User: The target is the bacterial ribosomal subunit interface protein.
Target sequence: MQVQINTDKNIKGGVPLSNHVQALLETRLHRYRDRLTRIEAHLSDENGHKSGSGGDDKRCVMEARPRGLHPLAVTHVAGNLDQALTGACEKLERLLESTLSQLDDPRGKPLENFD
Starting binder, the paired heavy-chain and light-chain variable domains of an antibody: VH: QVQLPESGPRLVKPSETLSLTCSVSGESITRSLRKWTWIRQHPGKGLEWIGNIFGSVFTNYSPSLKTRLTISIDTSKNQFYLRLNSATAADTAVYYCARGRLIGPTPGTITTIMDVWGQGTTVTVSS VL: DIVMTQSPLSLPVTPGEPASISCRSSQSLVGYFGGNYLDWYLQKPGQSPQLLIYLVSKRASGVPDRFSGSGSGTYFTLKISRVEAEDVGVYYCMQNFLLPLTFGQGTKVEIK

The two are predicted to dock like this:
């Protein structure tokens, strides 16, 4: 499982921020490590200039690439980077669970024939 | 115990490619929370970080070496590699591989430590 | 690049006496979440480097408690409360905040 982390120019996280995201993804999504080829996290400061904004100006987009499927992506916005990351990771976990359980579920298989 | 022996040619001619192998024993090279790292030490001098590889493909390179440097991994052999093109006498050093391990329970305490090092291999770049 | 400057570069010691090494960074090592990303390594004669201290003050596994680290921002100190003969070697600070990771010049500790 490949892990890539990108930040926009308004976010100065350095090595510690990169380490934090790697640890988050590799611990929370560990059970999917053999089902995914790649996870990307993109961090940005969306509304840092707007007056009157009291809260959610940090954005995290996470994209996962399951083996043999199109990419799956989620977005979370929050008041700080940790909340944006955690929220996006939780959304991605739920999306991966539902998407991959559908592939593992034989409900689309033909019923045993009474014939 | 995890061990990281380095191997490769001890003598490299100028303009040739310096190639080293780090063999990882005692754990899988694909284990989570790892950054597989190269460091070198010039004769009579201190330590220089060269670069690392994590997530099996993502690399960070020292800017001074980036144009000549490739770090790669072969998960089936449990090895990672240093390739430095166009070697010069300035590349003469002891080369170490090291395991970078991510540790810490919270964002303010998560760091990478180089907690296992190879024994080092001396590479001389000379005619 | 963050420049790491150690002092002194050579430190002769008598066994049983304290020793202190300072390390200064050219910019703050405080991360986004508040930690200080400064580590210490020891290279004993003829050996590979070994981790002593990470995150300023946390001792690596097996490191005796006579080693302690302190500091914040741009100035950091490694202390050995009572030097033993096995403590000789070159001590390096390293910043773990920005790429490229950079080491101090080293402080050679030797028995006088």
């Amino acid at each position: 499982m490949q892990v890539q982390i990108n930040t926009d120019k308004n976010i100065k996280g350095g090595v510690p921020l990169s380490n934090h995201v790697q640890a988050l993804l590799e611990t929370r999504l560990h059970r999917y490590r053999d089902r995914l080829t790649r996870i990307e996290a993109h961090l940005s400061d969306e509304n840092g200039h707007k007056s009157g904004s009291g809260g959610d100006d940090k954005r995290c987009v996470m994209e996962a690439r399951p083996r043999g499927l199109h990419p799956l992506a989620v977005t979370h916005v929050a008041g700080n980077l940790d909340q944006a990351l955690t929220g996006a990771c939780e959304k991605l976990e739920r999306l991966l669970e539902s998407t991959l359980s559908q592939l593992d579920d034989p409900r689309g298989k033909p019923l045993e024939n009474f014939d | 115990q995890v061990q990281l022996p380095e191997s490769g040619p001890r003598l490299v001619k100028p303009s040739e490619t310096l190639s080293l192998t780090c063999s990882v024993s005692g754990e899988s090279i694909t284990r989570s929370l790892r950054k597989w790292t190269w460091i070198r030490q010039h004769p009579g001098k201190g330590l220089e970080w060269i670069g690392n590889i994590f997530g099996s493909v993502f690399t960070n390179y020292s800017p001074s070496l980036k144009t000549r440097l490739t770090i790669s991994i072969d998960t089936s052999k449990n090895q990672f590699y240093l390739r430095l093109n166009s070697a010069t006498a300035a590349d003469t050093a002891v080369y170490y591989c090291a395991r970078g391990r991510l540790i810490g329970p919270t964002p303010g305490t998560i760091t990478t430590i180089m907690d296992v090092w190879g024994q080092g291999t001396t590479v001389t770049v000379s005619s | 690049d963050i420049v790491m400057t150690q002092s002194p570069l050579s430190l002769p010691v008598t066994p049983g006496e304290p020793a202190s090494i300072s390390c200064r960074s050219s910019q703050s090592l405080v991360g986004y979440f508040g930690g200080n990303y400064l580590d210490w390594y020891l290279q004993k004669p003829g050996q590979s480097p070994q981790l002593l201290i990470y995150l300023v003050s946390k001792r690596a596994s097996g490191v005796p408690d006579r080693f302690s680290g302190s500091g914040s921002g741009t100035y950091f100190t490694l202390k050995i409360s009572r030097v033993e003969a096995e403590d000789v070697g070159v001590y390096y600070c390293m910043q773990n905040f920005l790429l490229p990771l950079t080491f101090g010049q080293g402080t050679k500790v030797e028995i006088k």
Residues are counted straight along each chain. No bench measurements stand behind any of this: structures and binding effects alike are computed predictions.
Trial 1 makes one heavy-chain change, L to F at position 33 in CDR-H1. L33 packs against the target's A23 and T27, and its backbone hydrogen-bonds to E26. Is the binder predicted to bind better with F33?

Model: No, about the same is the prediction, so the starting design stays the running best. F33 keeps the backbone bond to E26 and still covers A23, but trades T27 for contact with E26's side chain. Probably one greasy side chain simply stands in for another.

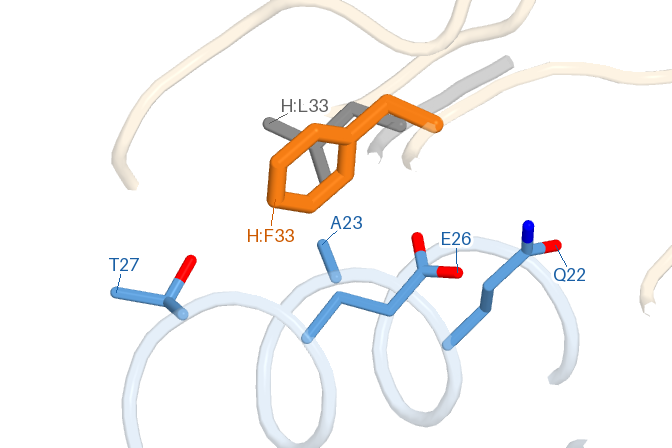
Heavy-chain L to F at position 33, with the old side chain in gray, the new one in orange and the target's Q22, A23, E26 and T27 in blue. Throughout, dashed lines are the polar contacts of just the one model drawn; a bond that most other predictions lack is treated as absent in the text.

User: Trial 2 pairs two heavy-chain changes: R to K at position 34 in CDR-H1, and F to I at position 58 in CDR-H2. R34 only grazes the target's Q22, while F58 lies across Q2, V3, Q4 and R38. Is the pair neutral as far as predicted binding goes?

Model: No, it's predicted to be detrimental, and the running best is unchanged. K34 has no lasting contact, and I58 keeps only V3. Nearby, heavy-chain L33 loses its bond to E26 and its contact with T27. A smaller side chain at 58 probably covers less of the target, but the trial can't separate the two changes.

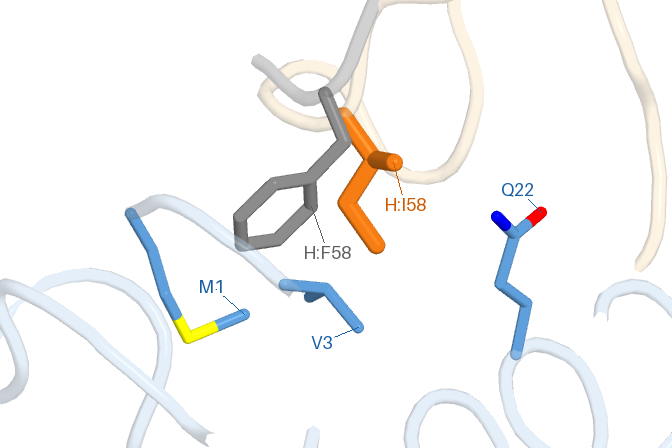
Heavy-chain F to I at position 58, the old binder laid onto the new pose, with the target's M1, V3 and Q22.

User: Trial 3 is heavy-chain L to N at position 102, in CDR-H3. L102 nestles among the target's N19, Q22 and A23. Is N102 tolerated without loss of predicted affinity?

Model: No, some affinity is predicted to be lost, so L102 stays. N102 makes only slight contact with N19 and Q22. Heavy-chain F54 lets go of Q22, and L33 shifts onto Q22 while losing E26 and T27. The likely reason is that a polar side chain replaces a greasy one beside A23.

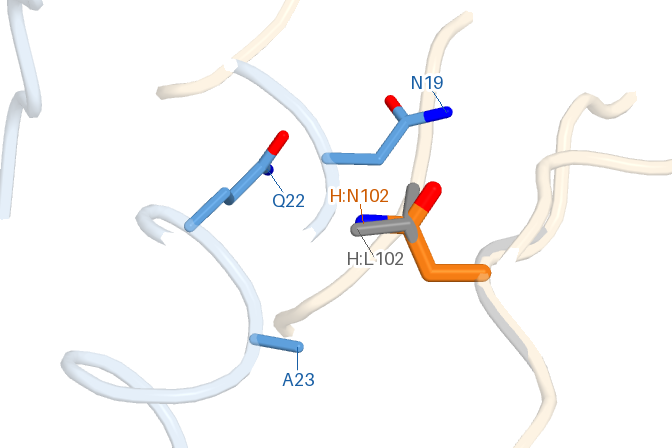
Heavy-chain L to N at position 102, with the target's N19, Q22 and A23.

User: Trial 4 is heavy-chain G to A at position 55, in CDR-H2, where G55 lightly brushes the target's M1 and Q2. Is the A55 variant predicted to be a stronger binder?

Model: No, it's predicted to bind about as well, and the running best stands. A55 makes similarly light contact with M1, V3 and E26. Alanine adds very little bulk, which probably explains the small effect.

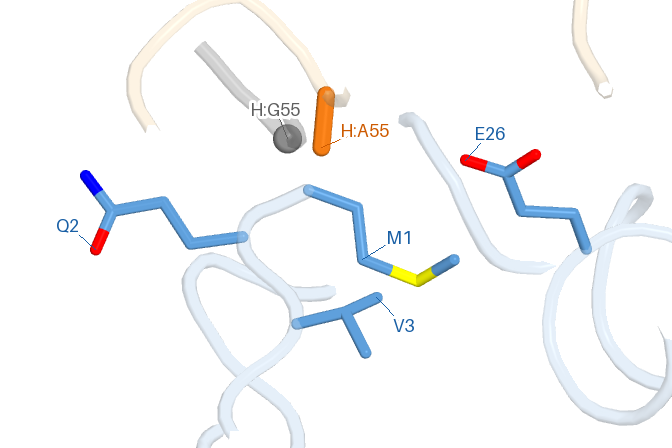
Heavy-chain G to A at position 55, with the target's M1, Q2, V3 and E26.

User: Trial 5 moves to the light chain: L to G at position 101, in CDR-L3. L101 has just a glancing contact with the target's V15. Does G101 improve predicted binding?

Model: No, it's predicted to be far worse, and L101 stays. The model gives no trustworthy placement for the changed residue. So slight a contact doesn't explain so large a loss. Glycine is more flexible and has no side chain, so the loop itself may suffer, but that is only an inference.

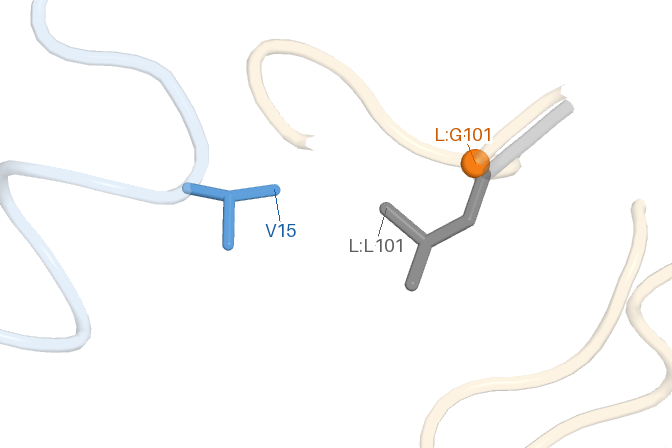
Light-chain L to G at position 101, with the target's V15.

User: Trial 6 is light-chain F to D at position 97, also in CDR-L3. F97 shares a backbone-to-backbone hydrogen bond with the target's V15 and rests its ring on P16. Is this a neutral change for predicted binding?

Model: No, it's predicted to be beneficial, and D97 joins the running best. The backbone bond to V15 survives while the contact with P16 goes. Elsewhere, the backbone of heavy-chain R34 now bonds to Q22, and heavy-chain F58 leaves Q2. These mixed contacts don't clearly explain the gain; they show only that the ring on P16 is dispensable in the model.

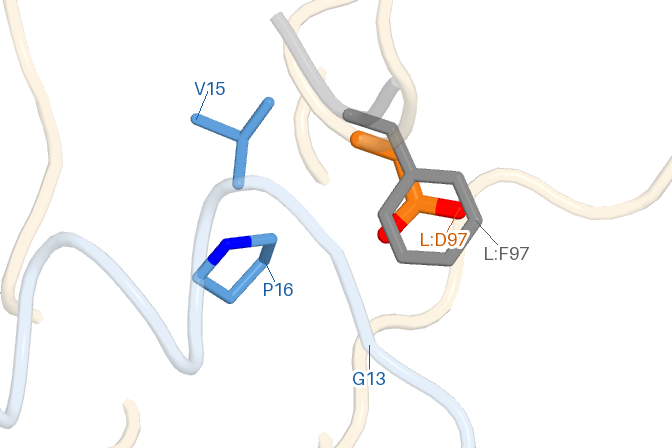
Light-chain F to D at position 97, with the target's G13, V15 and P16.

User: Trial 7, on the design with D97, is light-chain L to G at position 99 in CDR-L3. L99 packs against the target's V15. Is G99 tolerated without loss of predicted affinity?

Model: No, a large loss of affinity is predicted, and L99 stays. G99 has only a faint touch on V15. Removing a greasy side chain from a greasy neighbor is the likely reason.

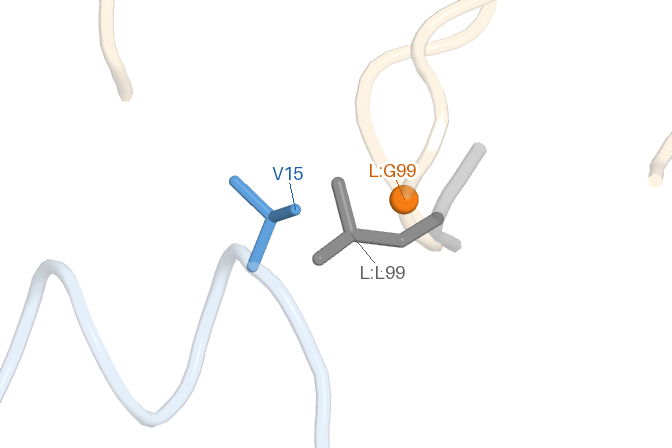
Light-chain L to G at position 99, with the target's V15.

User: Trial 8 pairs heavy-chain R to L at position 34 with light-chain Y to S at position 32, in CDR-L1. The backbone of R34 bonds to the target's Q22, and Y32 packs against L81. Is this double variant predicted to be a stronger binder?

Model: No, it's predicted to bind about as well, so neither change is kept. L34 has no lasting contact, while the side chain of S32 bonds to the backbone of K12. Heavy-chain L33 swaps its backbone bond to E26 for packing there, F58 regains Q2, and I110 reaches H20. The gains and losses may offset each other, though the pair hides what each change does.

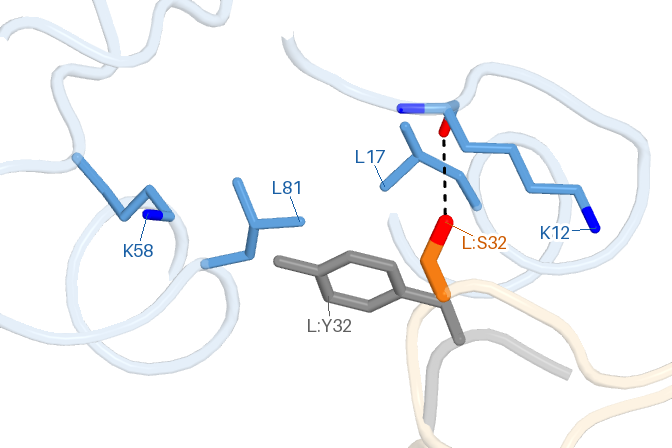
Light-chain Y to S at position 32, with the target's K12, L17, K58 and L81.

User: Trial 9 is heavy-chain K to R at position 35, in CDR-H1. K35 hydrogen-bonds to the target's N19. Does R35 improve predicted binding?

Model: Yes, better is the prediction, and R35 joins the running best. Its side chain bonds to S18, N19 and Q22 and to the backbone of S18, and also packs against S18. Arginine keeps lysine's positive charge but is larger and can form more hydrogen bonds, which probably suits this polar patch.

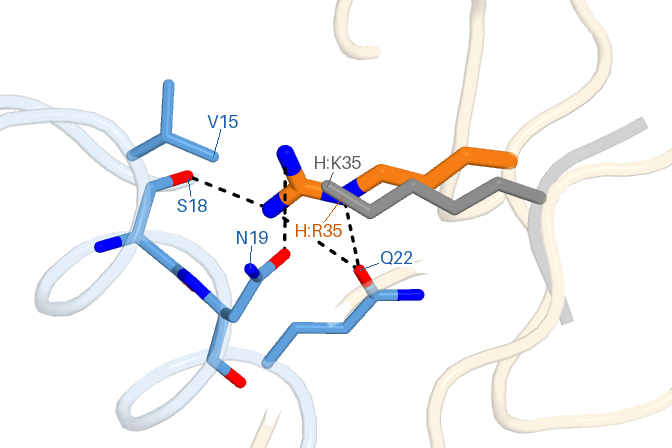
Heavy-chain K to R at position 35, with the target's V15, S18, N19 and Q22.

User: Trial 10, with D97 and R35 in place, pairs heavy-chain G to P at position 108 in CDR-H3 with light-chain N to S at position 96 in CDR-L3. G108 has no lasting contact, and N96 only skims the target's V15 and P16. Is the pair neutral for predicted binding?

Model: No, it's predicted to be beneficial, and both changes are carried forward. P108 now packs against H20 and D82, while S96 touches as lightly as N96 did. The backbone of heavy-chain I110 gains a bond to N19, light-chain F33 reaches D82, and R35 stops packing against S18. The added contact at 108 may help, but the trial doesn't isolate it.

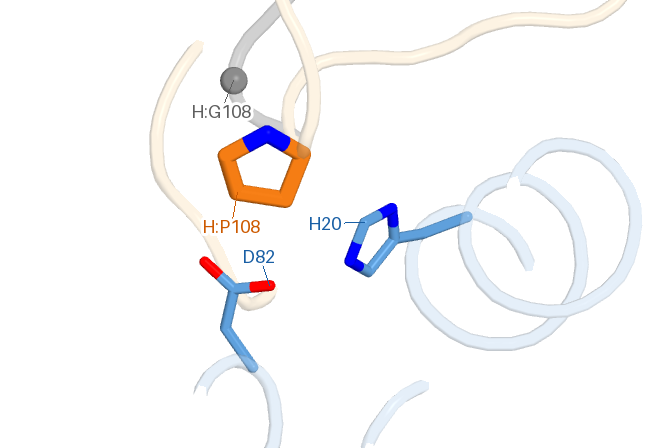
Heavy-chain G to P at position 108, the old binder laid onto the new pose, with the target's H20 and D82.

User: Trial 11 is light-chain Y to D at position 32. In the running best, Y32 packs against the target's G13 and L81. Is D32 tolerated without loss of predicted affinity?

Model: No, affinity is predicted to drop, and Y32 stays. The side chain of D32 bonds to the backbone of G14 and L17 and packs against L17, yet L81 is abandoned. The negative charge may be the problem, since uncharged S32 held level in its paired trial.

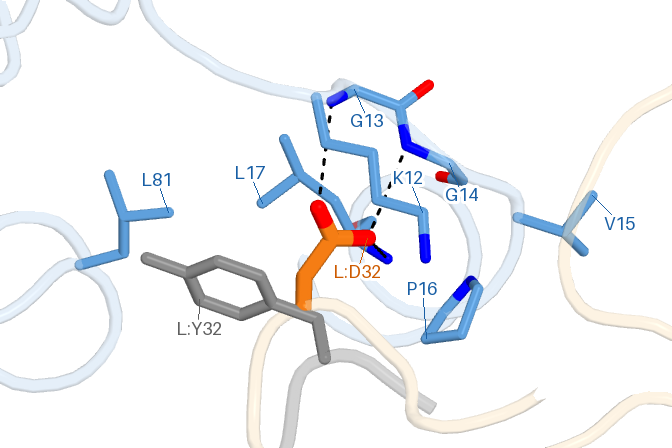
Light-chain Y to D at position 32, with the target's K12, G13, G14, V15, P16, L17 and L81.

User: Trial 12 returns to heavy-chain position 55, now G to E. In the running best, G55 shares a backbone-to-backbone bond with the target's V3. Is the E55 variant predicted to be a stronger binder?

Model: No, it's predicted to be a much weaker binder, and G55 stays. The model can't place E55 reliably. Glutamate brings both bulk and negative charge, and either may be unwelcome where tiny alanine made little difference.

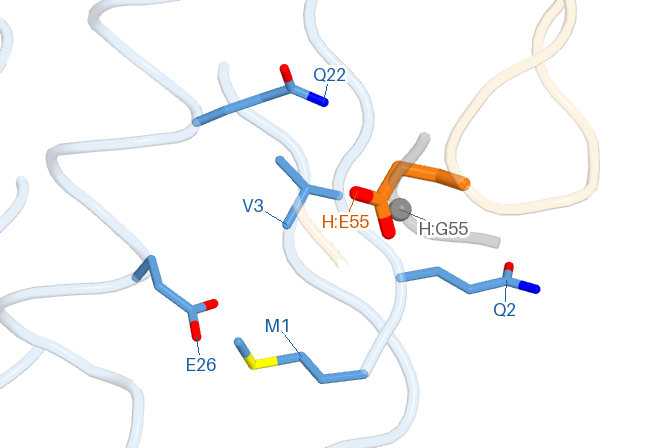
Heavy-chain G to E at position 55, with the target's M1, Q2, V3, Q22 and E26.

User: Trial 13 is light-chain L to W at position 98, in CDR-L3. L98 makes light contact with the target's G14 and V15. Does W98 improve predicted binding?

Model: No, about the same is the prediction, so L98 stays. W98 packs against K12 and G14. The contacts don't show why this larger surface brings no gain.

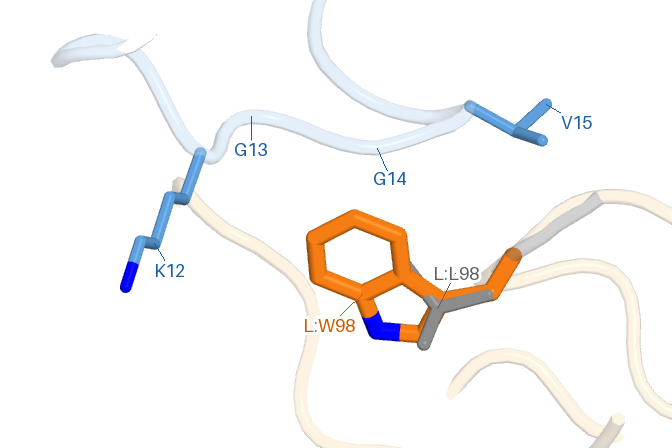
Light-chain L to W at position 98, with the target's K12, G13, G14 and V15.

User: Trial 14 pairs heavy-chain I to N at position 110, in CDR-H3, with light-chain Y to L at position 32. I110 packs against the target's N19 and A23 with a backbone bond to N19; Y32 covers G13 and L81. Is the pair neutral for predicted binding?

Model: No, it's predicted to be strongly detrimental, and neither change is kept. N110 only skims P16, N19 and H20, though L32 packs against I11, L17 and L81. Heavy-chain F58 gains Q2 and V3, and P107 gains H20, but R35 loses its bond to the S18 backbone and its packing on N19, and F54 leaves I5. Polar N110 beside A23 is a plausible cause, but the changes came together.

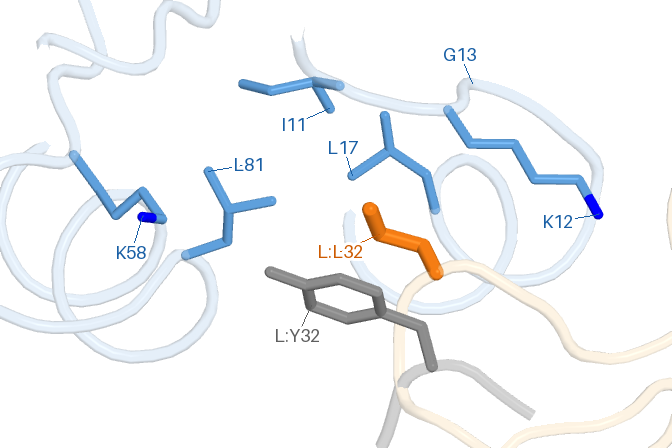
Light-chain Y to L at position 32, with the target's I11, K12, G13, L17, K58 and L81.

User: Which design is the overall best?

Model: The one reached in trial 10, carrying heavy-chain K35R and G108P and light-chain F97D and N96S. It is predicted to bind far better than the starting design.
Final binder: VH: QVQLPESGPRLVKPSETLSLTCSVSGESITRSLRRWTWIRQHPGKGLEWIGNIFGSVFTNYSPSLKTRLTISIDTSKNQFYLRLNSATAADTAVYYCARGRLIGPTPPTITTIMDVWGQGTTVTVSS VL: DIVMTQSPLSLPVTPGEPASISCRSSQSLVGYFGGNYLDWYLQKPGQSPQLLIYLVSKRASGVPDRFSGSGSGTYFTLKISRVEAEDVGVYYCMQSDLLPLTFGQGTKVEIK

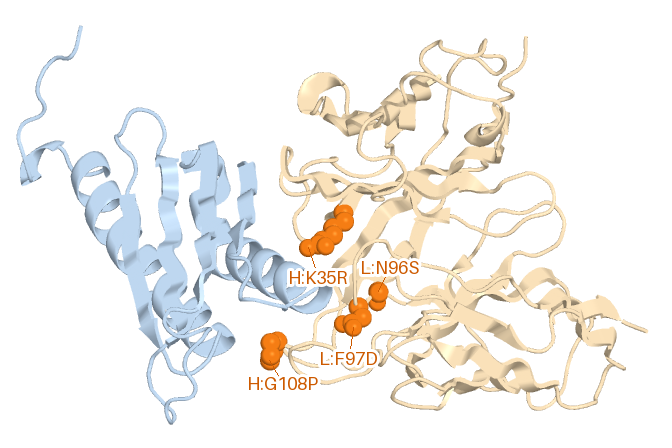
The whole final complex, with the target in pale blue, the binder in pale orange and the side chains that differ from the start as orange spheres.

User: So what does this target want from a binder?

Model: Around the target's S18, N19 and Q22, the predictions favor a long, positively charged hydrogen-bonder: R over K at heavy-chain 35. Beside N19, Q22 and A23 they favor a greasy side chain at heavy-chain 102, and probably at 110, though N110 was only tried alongside another change. Heavy-chain 33 accepts L or F.

Near V3, heavy-chain 55 should stay small: G or A, not E. A broad aromatic at 58 looks useful, but I58 was tested only in a pair. P at heavy-chain 108, facing H20 and D82, arrived together with light-chain S96, so the credit is shared.

On the light chain, the predictions favor keeping L99 against V15 and L101 in its loop, avoiding glycine at both. Position 97 prefers D to F, and 98 accepts L or W. At 32, Y is the safe choice and D is best avoided; S and L were tried only in pairs, so their own effects remain open.